Side-chain swaps in an antibody Fv against a YlxR domain protein

The surface covered by this antibody Fv, on a YlxR domain-containing protein from Micrococcaceae, was largely nonpolar. It took in an alanine-rich helix, the proline-rich loop after it, the start of another helix and nearby strand residues. All structures here were modeled, so every effect on binding is a prediction and not a measurement.

Target sequence: MSSQHQPQRTCIGCRESTDQDQLLRWVVEGTGSWAVPDPSRCKSGRGAWLHPTPVCAARAVKRRAFRRAFRAPVDDSQVKSALAALGVPPPGGSTDSTVKRESGSEI

Starting design: VH: QVQLVQSGAEVKKPGSSVKVSCRASGGTFSKAAISWVRQAPGQGLEWMGGIIVPIDYPHYAQKFQGRVTITADASTSTAYMELSSLRSEDTAVYYCARQPTYEELTSGYVNYGFAYWGQGTLVTVSS VL: AIRMTQSPSSVSASVGDRVTITCRASQSISSYLAWYQQKPGKAPKLLIYSASSLESGVPSRFSGSGSGTDFTLTISSLQPEDFATYYCQQYYDYRYTFGPGTKVDIK

Predicted structure:
Amino acid sequence: MSSQHQPQRTCIGCRESTDQDQLLRWVVEGTGSWAVPDPSRCKSGRGAWLHPTPVCAARAVKRRAFRRAFRAPVDDSQVKSALAALGVPPPGGSTDSTVKRESGSEI
Amino acid sequence: QVQLVQSGAEVKKPGSSVKVSCRASGGTFSKAAISWVRQAPGQGLEWMGGIIVPIDYPHYAQKFQGRVTITADASTSTAYMELSSLRSEDTAVYYCARQPTYEELTSGYVNYGFAYWGQGTLVTVSS
Amino acid sequence: AIRMTQSPSSVSASVGDRVTITCRASQSISSYLAWYQQKPGKAPKLLIYSASSLESGVPSRFSGSGSGTDFTLTISSLQPEDFATYYCQQYYDYRYTFGPGTKVDIK
Repeated sequence: MSSQHQPQRTCIGCRESTDQDQLLRWVVEGTGSWAVPDPSRCKSGRGAWLHPTPVCAARAVKRRAFRRAFRAPVDDSQVKSALAALGVPPPGGSTDSTVKRESGSEI
Repeated sequence: QVQLVQSGAEVKKPGSSVKVSCRASGGTFSKAAISWVRQAPGQGLEWMGGIIVPIDYPHYAQKFQGRVTITADASTSTAYMELSSLRSEDTAVYYCARQPTYEELTSGYVNYGFAYWGQGTLVTVSS
Repeated sequence: AIRMTQSPSSVSASVGDRVTITCRASQSISSYLAWYQQKPGKAPKLLIYSASSLESGVPSRFSGSGSGTDFTLTISSLQPEDFATYYCQQYYDYRYTFGPGTKVDIK
């Protein structure tokens, strides 16, 4: 029996609760309210927790989960940059704009 | 035509450190994620860690935490892996590798693997 | 970390044979799986990404299937250049892991 348990945290992407050591902590920095990663868990302030997976990161961006978690508008451009570096499309981008104007086509 | 070119082979003594470089060309290094993978003689592939360059986020396999440091210099398009406190078991070929960035993909694919690999750097640790 | 296993560890086969290699993950990785071919003295070469998508320039005799925890790589008709070691790799978690490899030898 262990006398110490990992704190439980909810992933802001998939909404599942798990041990915090399975999640990457994100915090808000600067007056511009950027979401930045905090892998050492040493940065001050409110933390948001996200599975370090492209699927959960993409869901978090699409659903504006950082804004909800921090109760403020938050710039998630660094999450998007991390996804792009991993070859993952930005969420809610080209697939949400499925209709394009075509020369000579109907609507 | 993304190319990853690594520094040359090294022979090191136990207890020392080695720093291997990986210079990228023909690509978007400042927007990429670079990984380091090693392979001991006759053994399989072992991921050591990587760095997501645009957010300066290094991350490491637990086995190497505390001994490995991965950095990137966007101005020279070069990533570095430094392994300290070398032992004979660290004798291996060290590869840098990366997946395509989203901007490099022509079809908008997701979930890509390591499409680009360096030629490998042999590091031999012996007395 | 997500543990990957492969079966068999080696196989002896003749030109023209159908070869099937299995990869298993210790937890679901959805379809975040790649297959690599490696010849002695060379860097690995990506064959399959997203479990079943063929990398550009890879012959169509290679195919991949599966999702979740169980995946296969199939070579429908083995060619002389296909004698190599094959690795699976998960990239569901950003802390990537490889399978131990499967060596395909000439019979």

Residues are numbered sequentially along each chain, not by an antibody scheme. At the outset, the heavy chain lay over the target's Gln78 to Pro90 and reached Leu24 and Pro39, while the light chain covered the target's Pro52 to Val55. Each step was compared with the running best, initially the starting design.

Step 1. The likely effect of glutamate in place of heavy-chain Thr101 and alanine in place of heavy-chain Leu105 was much weaker predicted binding. In CDR-H3, Thr101 had grazed the target's Ala84, Ala85 and Gly87, and Leu105 had grazed Gly87. The variant had no reliable pose. A charge beside this nonpolar patch may have been costly, as may the shortened leucine.

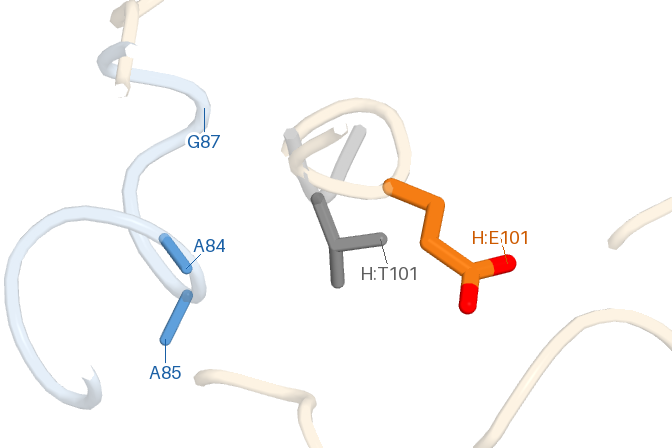
Glutamate in place of heavy-chain Thr101, overlaid on the earlier pose, with the old side chain gray, the new one orange and the target's Ala84, Ala85 and Gly87 blue. Throughout, dashed lines are the polar contacts of just the one model drawn; some don't hold up in repeat predictions, and the text doesn't count them.

Step 2. Between the running best and a variant with valine in place of heavy-chain Ile52 and leucine in place of light-chain Tyr92, the better predicted binder was the running best, by far. Ile52 in CDR-H2 had rested on the target's Ala82, and Tyr92 in CDR-L3 on its Thr53. Both swaps trimmed a contacting side chain, and the variant could not be placed with confidence. Valine may have fitted the helix less well than isoleucine.

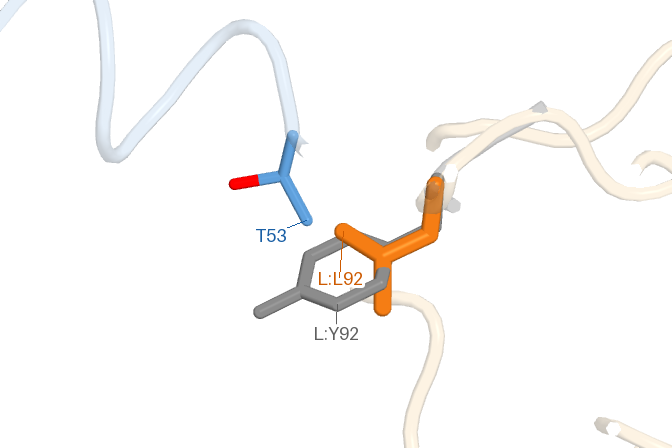
Leucine in place of light-chain Tyr92, overlaid on the earlier pose by the target's Thr53.

Step 3. With arginine in place of heavy-chain Pro100 and proline in place of light-chain Tyr92, predicted affinity fell sharply. Pro100 had lightly touched the target's Ala85, Leu86 and Gly87, which offer arginine no opposite charge. Removing one proline and adding another could also have reshaped both CDR3 loops. No dependable pose emerged.

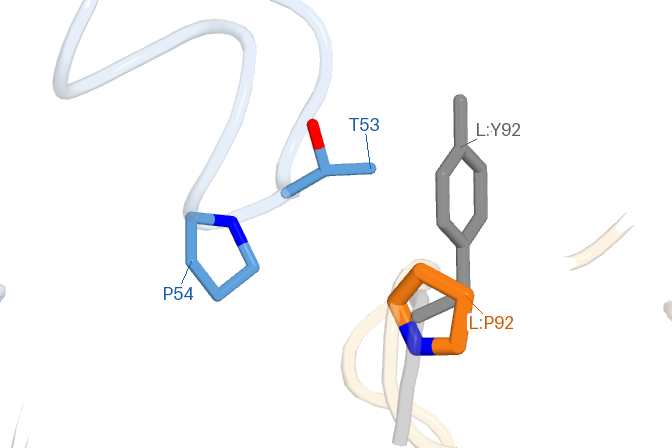
Proline in place of light-chain Tyr92, overlaid on the earlier pose by the target's Thr53 and Pro54.

Step 4. The predicted effect of lysine in place of heavy-chain Pro58 and leucine in place of light-chain Tyr91 was stronger binding. Position 58 in CDR-H2 had no lasting target contact before or after, and position 91 only brushed the target's Pro54 either way. These contacts did not explain the gain, though the pose shifted. Both swaps entered the running best.

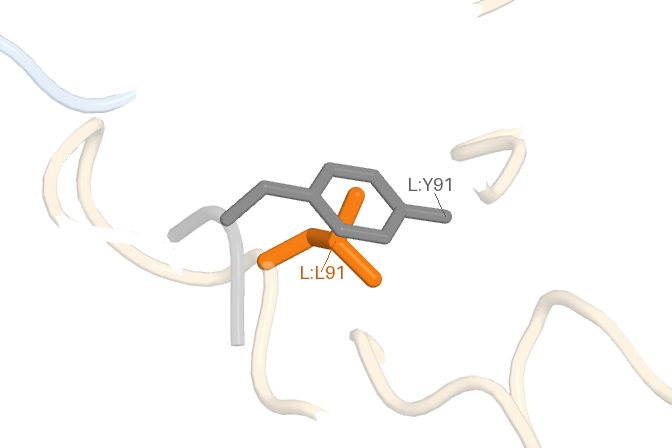
Leucine in place of light-chain Tyr91, with no target residue close enough to draw.

Step 5. Of the running best and a variant with lysine in place of heavy-chain Thr106 and arginine in place of heavy-chain Ser107, the running best was predicted to bind far better. Neither CDR-H3 position held the target steadily in either design, but the pose moved. Heavy-chain Ile52 lost its packing on the target's Leu86, heavy-chain Gln99 its hydrogen bond to that residue's backbone, and light-chain Tyr92 its contact with the target's Val55. The two positive side chains seem to have acted indirectly.

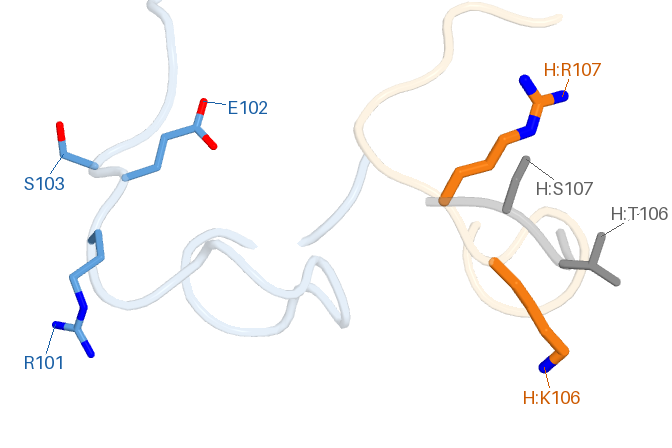
Lysine and arginine in place of heavy-chain Thr106 and Ser107, with the target's Arg101, Glu102 and Ser103.

Step 6. With aspartate in place of heavy-chain Glu103 and valine in place of light-chain Leu91, modeled affinity dropped steeply. Glu103 in CDR-H3 had made no stable target contact, and Leu91 had only skimmed the target's Pro54. Such slight contacts did not explain why the pose became uncertain.

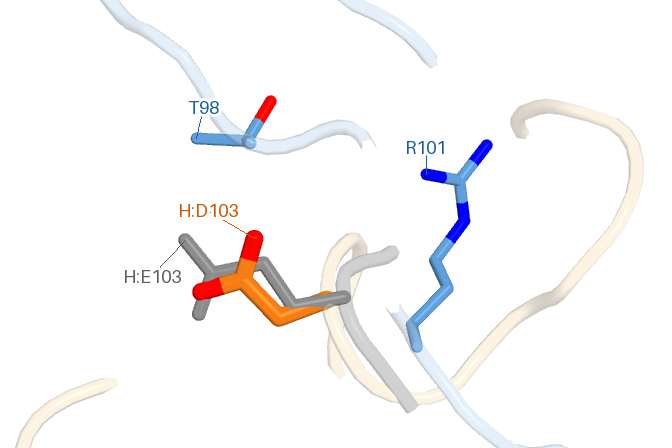
Aspartate in place of heavy-chain Glu103, overlaid on the earlier pose with the target's Thr98 and Arg101.

Step 7. Aspartate in place of heavy-chain Glu103, now with tyrosine in place of heavy-chain Val110, was expected to weaken binding greatly. Val110 had sat lightly against the target's Gly87, Val88 and Pro89, where a large ring may not fit. No trustworthy pose was found, and the aspartate could equally have been responsible.

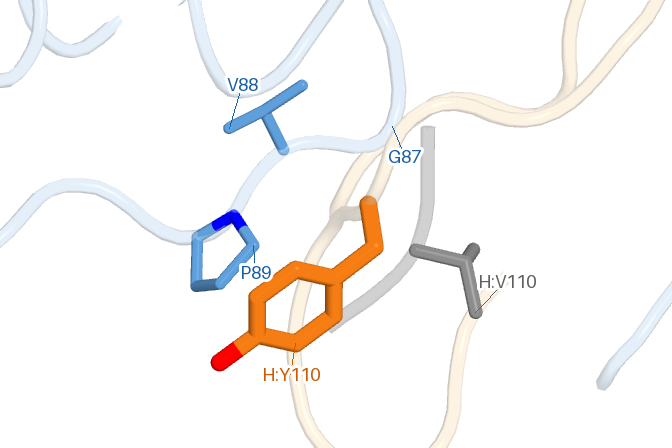
Tyrosine in place of heavy-chain Val110, overlaid on the earlier pose by the target's Gly87, Val88 and Pro89.

Step 8. Between the running best and a variant with aspartate in place of heavy-chain Glu103 and glutamine in place of light-chain Glu55, the prediction strongly favored the running best. Neither Glu103 nor Glu55, in CDR-L2, had engaged the target steadily, yet the variant lacked a settled pose. Recurring in three poor variants, Asp103 was a plausible culprit, though it was never tested alone.

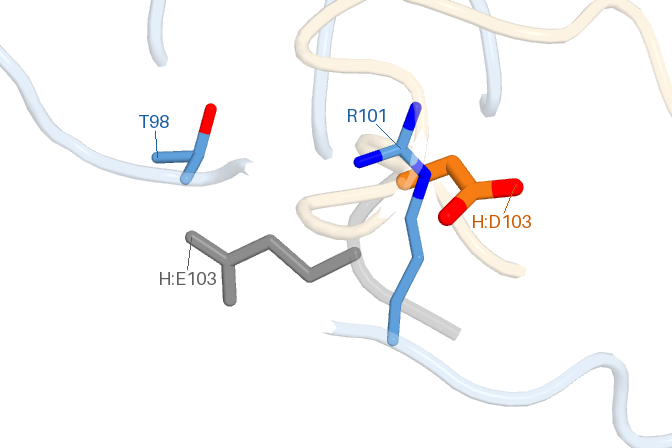
Aspartate in place of heavy-chain Glu103, overlaid on the earlier pose with the target's Thr98 and Arg101.

Step 9. With isoleucine in place of heavy-chain Tyr109 and proline in place of heavy-chain Tyr112, predicted affinity rose. In CDR-H3, Pro112 nestled against the target's Gly87, whereas Tyr112 had only grazed its Leu86. Ile109 gave up the tyrosine's packing on the target's Pro89, and heavy-chain Gln99 lost its hydrogen bond to the Leu86 backbone. A compact residue at 112 may have fitted the helix end well enough to offset both losses. The pair was carried forward.

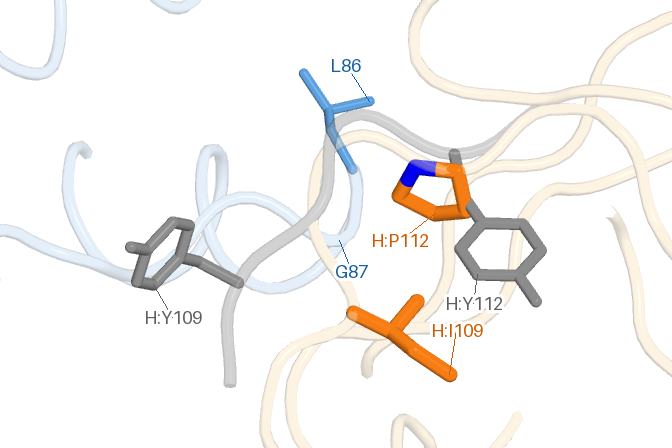
Isoleucine and proline in place of heavy-chain Tyr109 and Tyr112, with the earlier binder overlaid on the new pose by the target's Leu86 and Gly87.

Step 10. Phenylalanine in place of heavy-chain Tyr102 and glycine in place of light-chain Tyr92 left expected binding about the same. Phe102 kept the backbone hydrogen bond to the target's Ala84 and the packing on Ala84 and Gly87 through Pro90, suggesting that the hydroxyl was dispensable. Gly92 merely brushed the target's Thr53 and Pro54, so the ring that had leaned on Thr53 was apparently not essential here. Neither swap was kept.

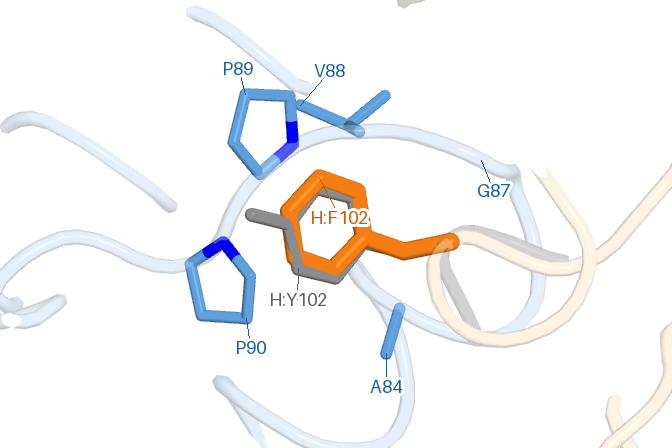
Phenylalanine in place of heavy-chain Tyr102, with the target's Ala84 and Gly87 through Pro90.

Step 11. Of the running best and a variant with tyrosine in place of heavy-chain Ala32 and histidine in place of heavy-chain Pro112, the much stronger modeled binder was the running best. Ala32 in CDR-H1 had just reached the target's Ala85, and Pro112 had lain against its Gly87. Either larger side chain could have crowded the helix end, but no convincing pose was available to show it.

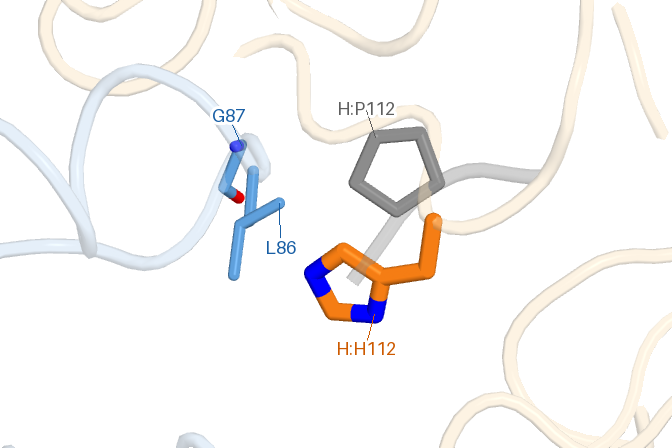
Histidine in place of heavy-chain Pro112, overlaid on the earlier pose by the target's Leu86 and Gly87.

Step 12. With asparagine in place of heavy-chain Ile55 and phenylalanine in place of heavy-chain Thr101, computed affinity fell a long way. Ile55 in CDR-H2 had pressed on the target's Gln78, and Thr101 had skimmed its Ala84, Ala85 and Gly87. The variant's placement was unreliable, possibly because of lost nonpolar packing at 55 or added bulk at 101.

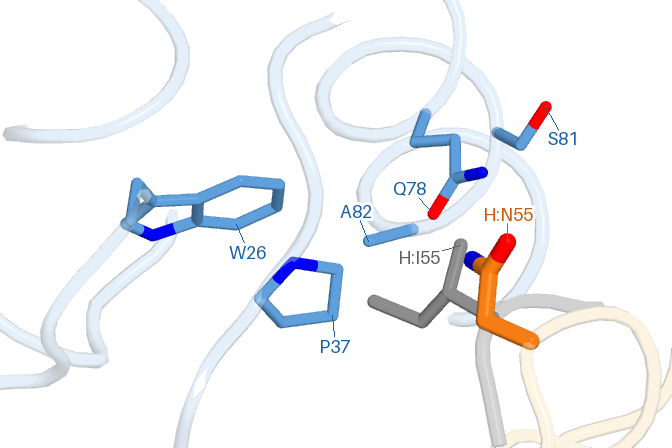
Asparagine in place of heavy-chain Ile55, overlaid on the earlier pose with the target's Trp26, Pro37, Gln78, Ser81 and Ala82.

Step 13. The expected effect of arginine in place of heavy-chain Tyr102 and tyrosine in place of light-chain Arg95 was far weaker binding. Arg102 kept the backbone bond to the target's Ala84 and added a hydrogen bond to its Val88 backbone, but stopped packing on Gly87 and Val88. In CDR-L3, Tyr95 rested on the target's Pro52, whereas Arg95 had grazed Asp21, Gln22 and Pro52. Heavy-chain Gln99 regained its bond to the target's Leu86. The new contacts may not have repaid the loss of the ring at 102, or of a positive charge near Asp21.

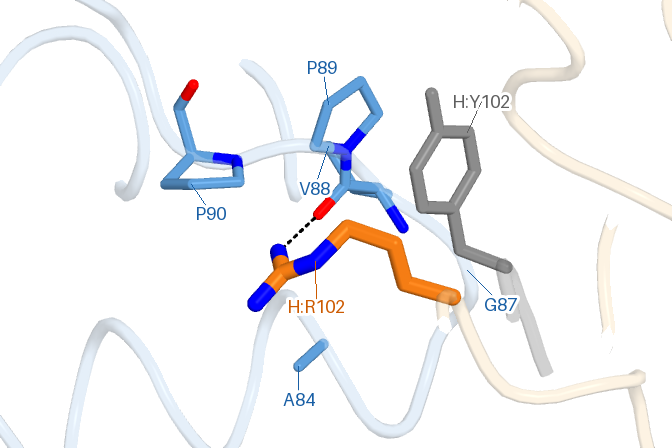
Arginine in place of heavy-chain Tyr102, with the target's Ala84 and Gly87 through Pro90.

Step 14. Between the running best and a variant with serine in place of heavy-chain Pro112 and isoleucine in place of light-chain Tyr94, the better predicted binder was the variant. Ser112 traded packing on the target's Gly87 for a hydrogen bond to its Leu86 backbone. Heavy-chain Pro100 gained a backbone bond to Gly87, while heavy-chain Tyr102 stopped packing there. In CDR-L3, Ile94 kept its backbone bond and packing with the target's Pro52 but shed contacts with Thr53, Pro54 and Leu86. Helix ends expose unpaired backbone groups, so the new bonds may explain the gain. Both swaps were kept.

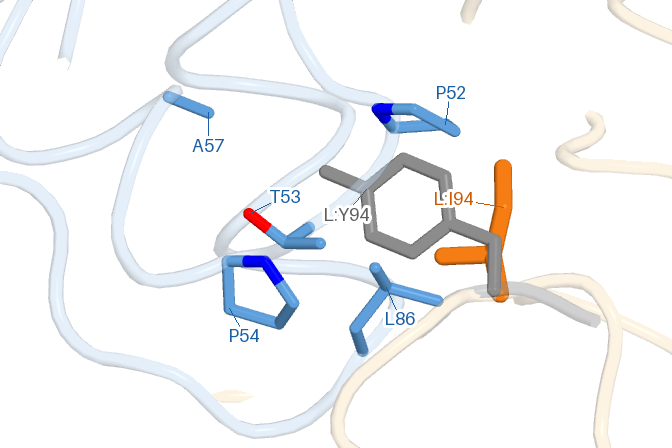
Isoleucine in place of light-chain Tyr94, with the target's Pro52, Thr53, Pro54, Ala57 and Leu86.

Step 15. With phenylalanine in place of heavy-chain Ile52 and valine in place of light-chain Tyr92, predicted affinity fell heavily. Ile52 had fitted against the target's Ala82 and Leu86, and Tyr92 against its Thr53 and Val55. The variant had no clear pose. Since glycine had been tolerated at 92, a poor fit at 52 was plausible, though unproven.

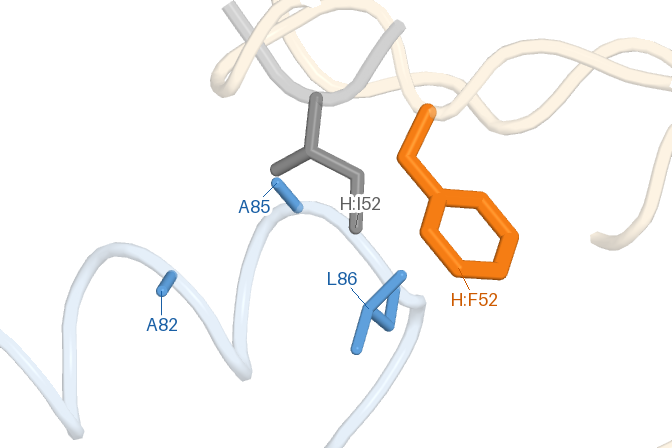
Phenylalanine in place of heavy-chain Ile52, overlaid on the earlier pose by the target's Ala82, Ala85 and Leu86.

The best design overall came from step 14 and carried heavy-chain Lys58, Ile109 and Ser112 with light-chain Leu91 and Ile94. It was predicted to bind far better than the starting design, with a confidently modeled interface.

Final design: VH: QVQLVQSGAEVKKPGSSVKVSCRASGGTFSKAAISWVRQAPGQGLEWMGGIIVPIDYKHYAQKFQGRVTITADASTSTAYMELSSLRSEDTAVYYCARQPTYEELTSGIVNSGFAYWGQGTLVTVSS VL: AIRMTQSPSSVSASVGDRVTITCRASQSISSYLAWYQQKPGKAPKLLIYSASSLESGVPSRFSGSGSGTDFTLTISSLQPEDFATYYCQQLYDIRYTFGPGTKVDIK

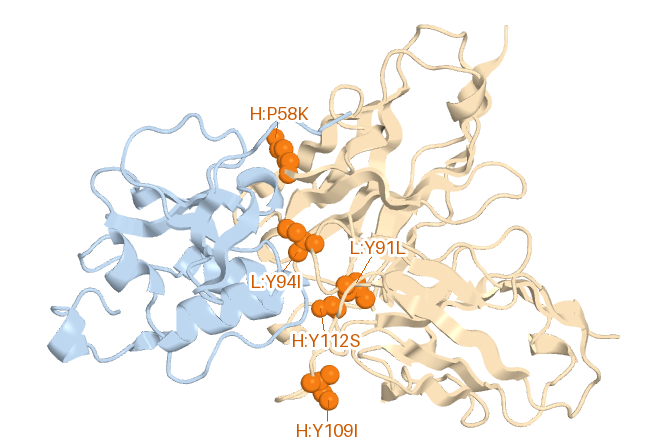
The whole final complex, with the target pale blue, the binder pale orange and side chains that differ from the start as orange spheres.

On the target's helix from Gln78 to Leu86, the predictions favored nonpolar packing from heavy-chain Ala33, Ile52, Pro54 and Ile55, with Tyr57 reaching the target's Leu24, Pro37 and Pro39. At the helix end they favored hydrogen bonds to the target's backbone: heavy-chain Ser112 to Leu86, and the backbones of heavy-chain Pro100 and Asn111 to Gly87. An aromatic ring at heavy-chain 102 suited the target's Pro89 and Pro90. Light-chain Tyr32, Tyr92 and Ile94 covered the target's Pro52 to Val55, with a backbone bond from 94 to Pro52.

The predictions disfavored variants with new charges at heavy-chain 100 to 102, 106 or 107, aspartate at 103, added bulk at 32, 101 or 110, or replacements for Ile52 or Ile55. Because every swap came paired with another, these are leads and not verdicts on single residues.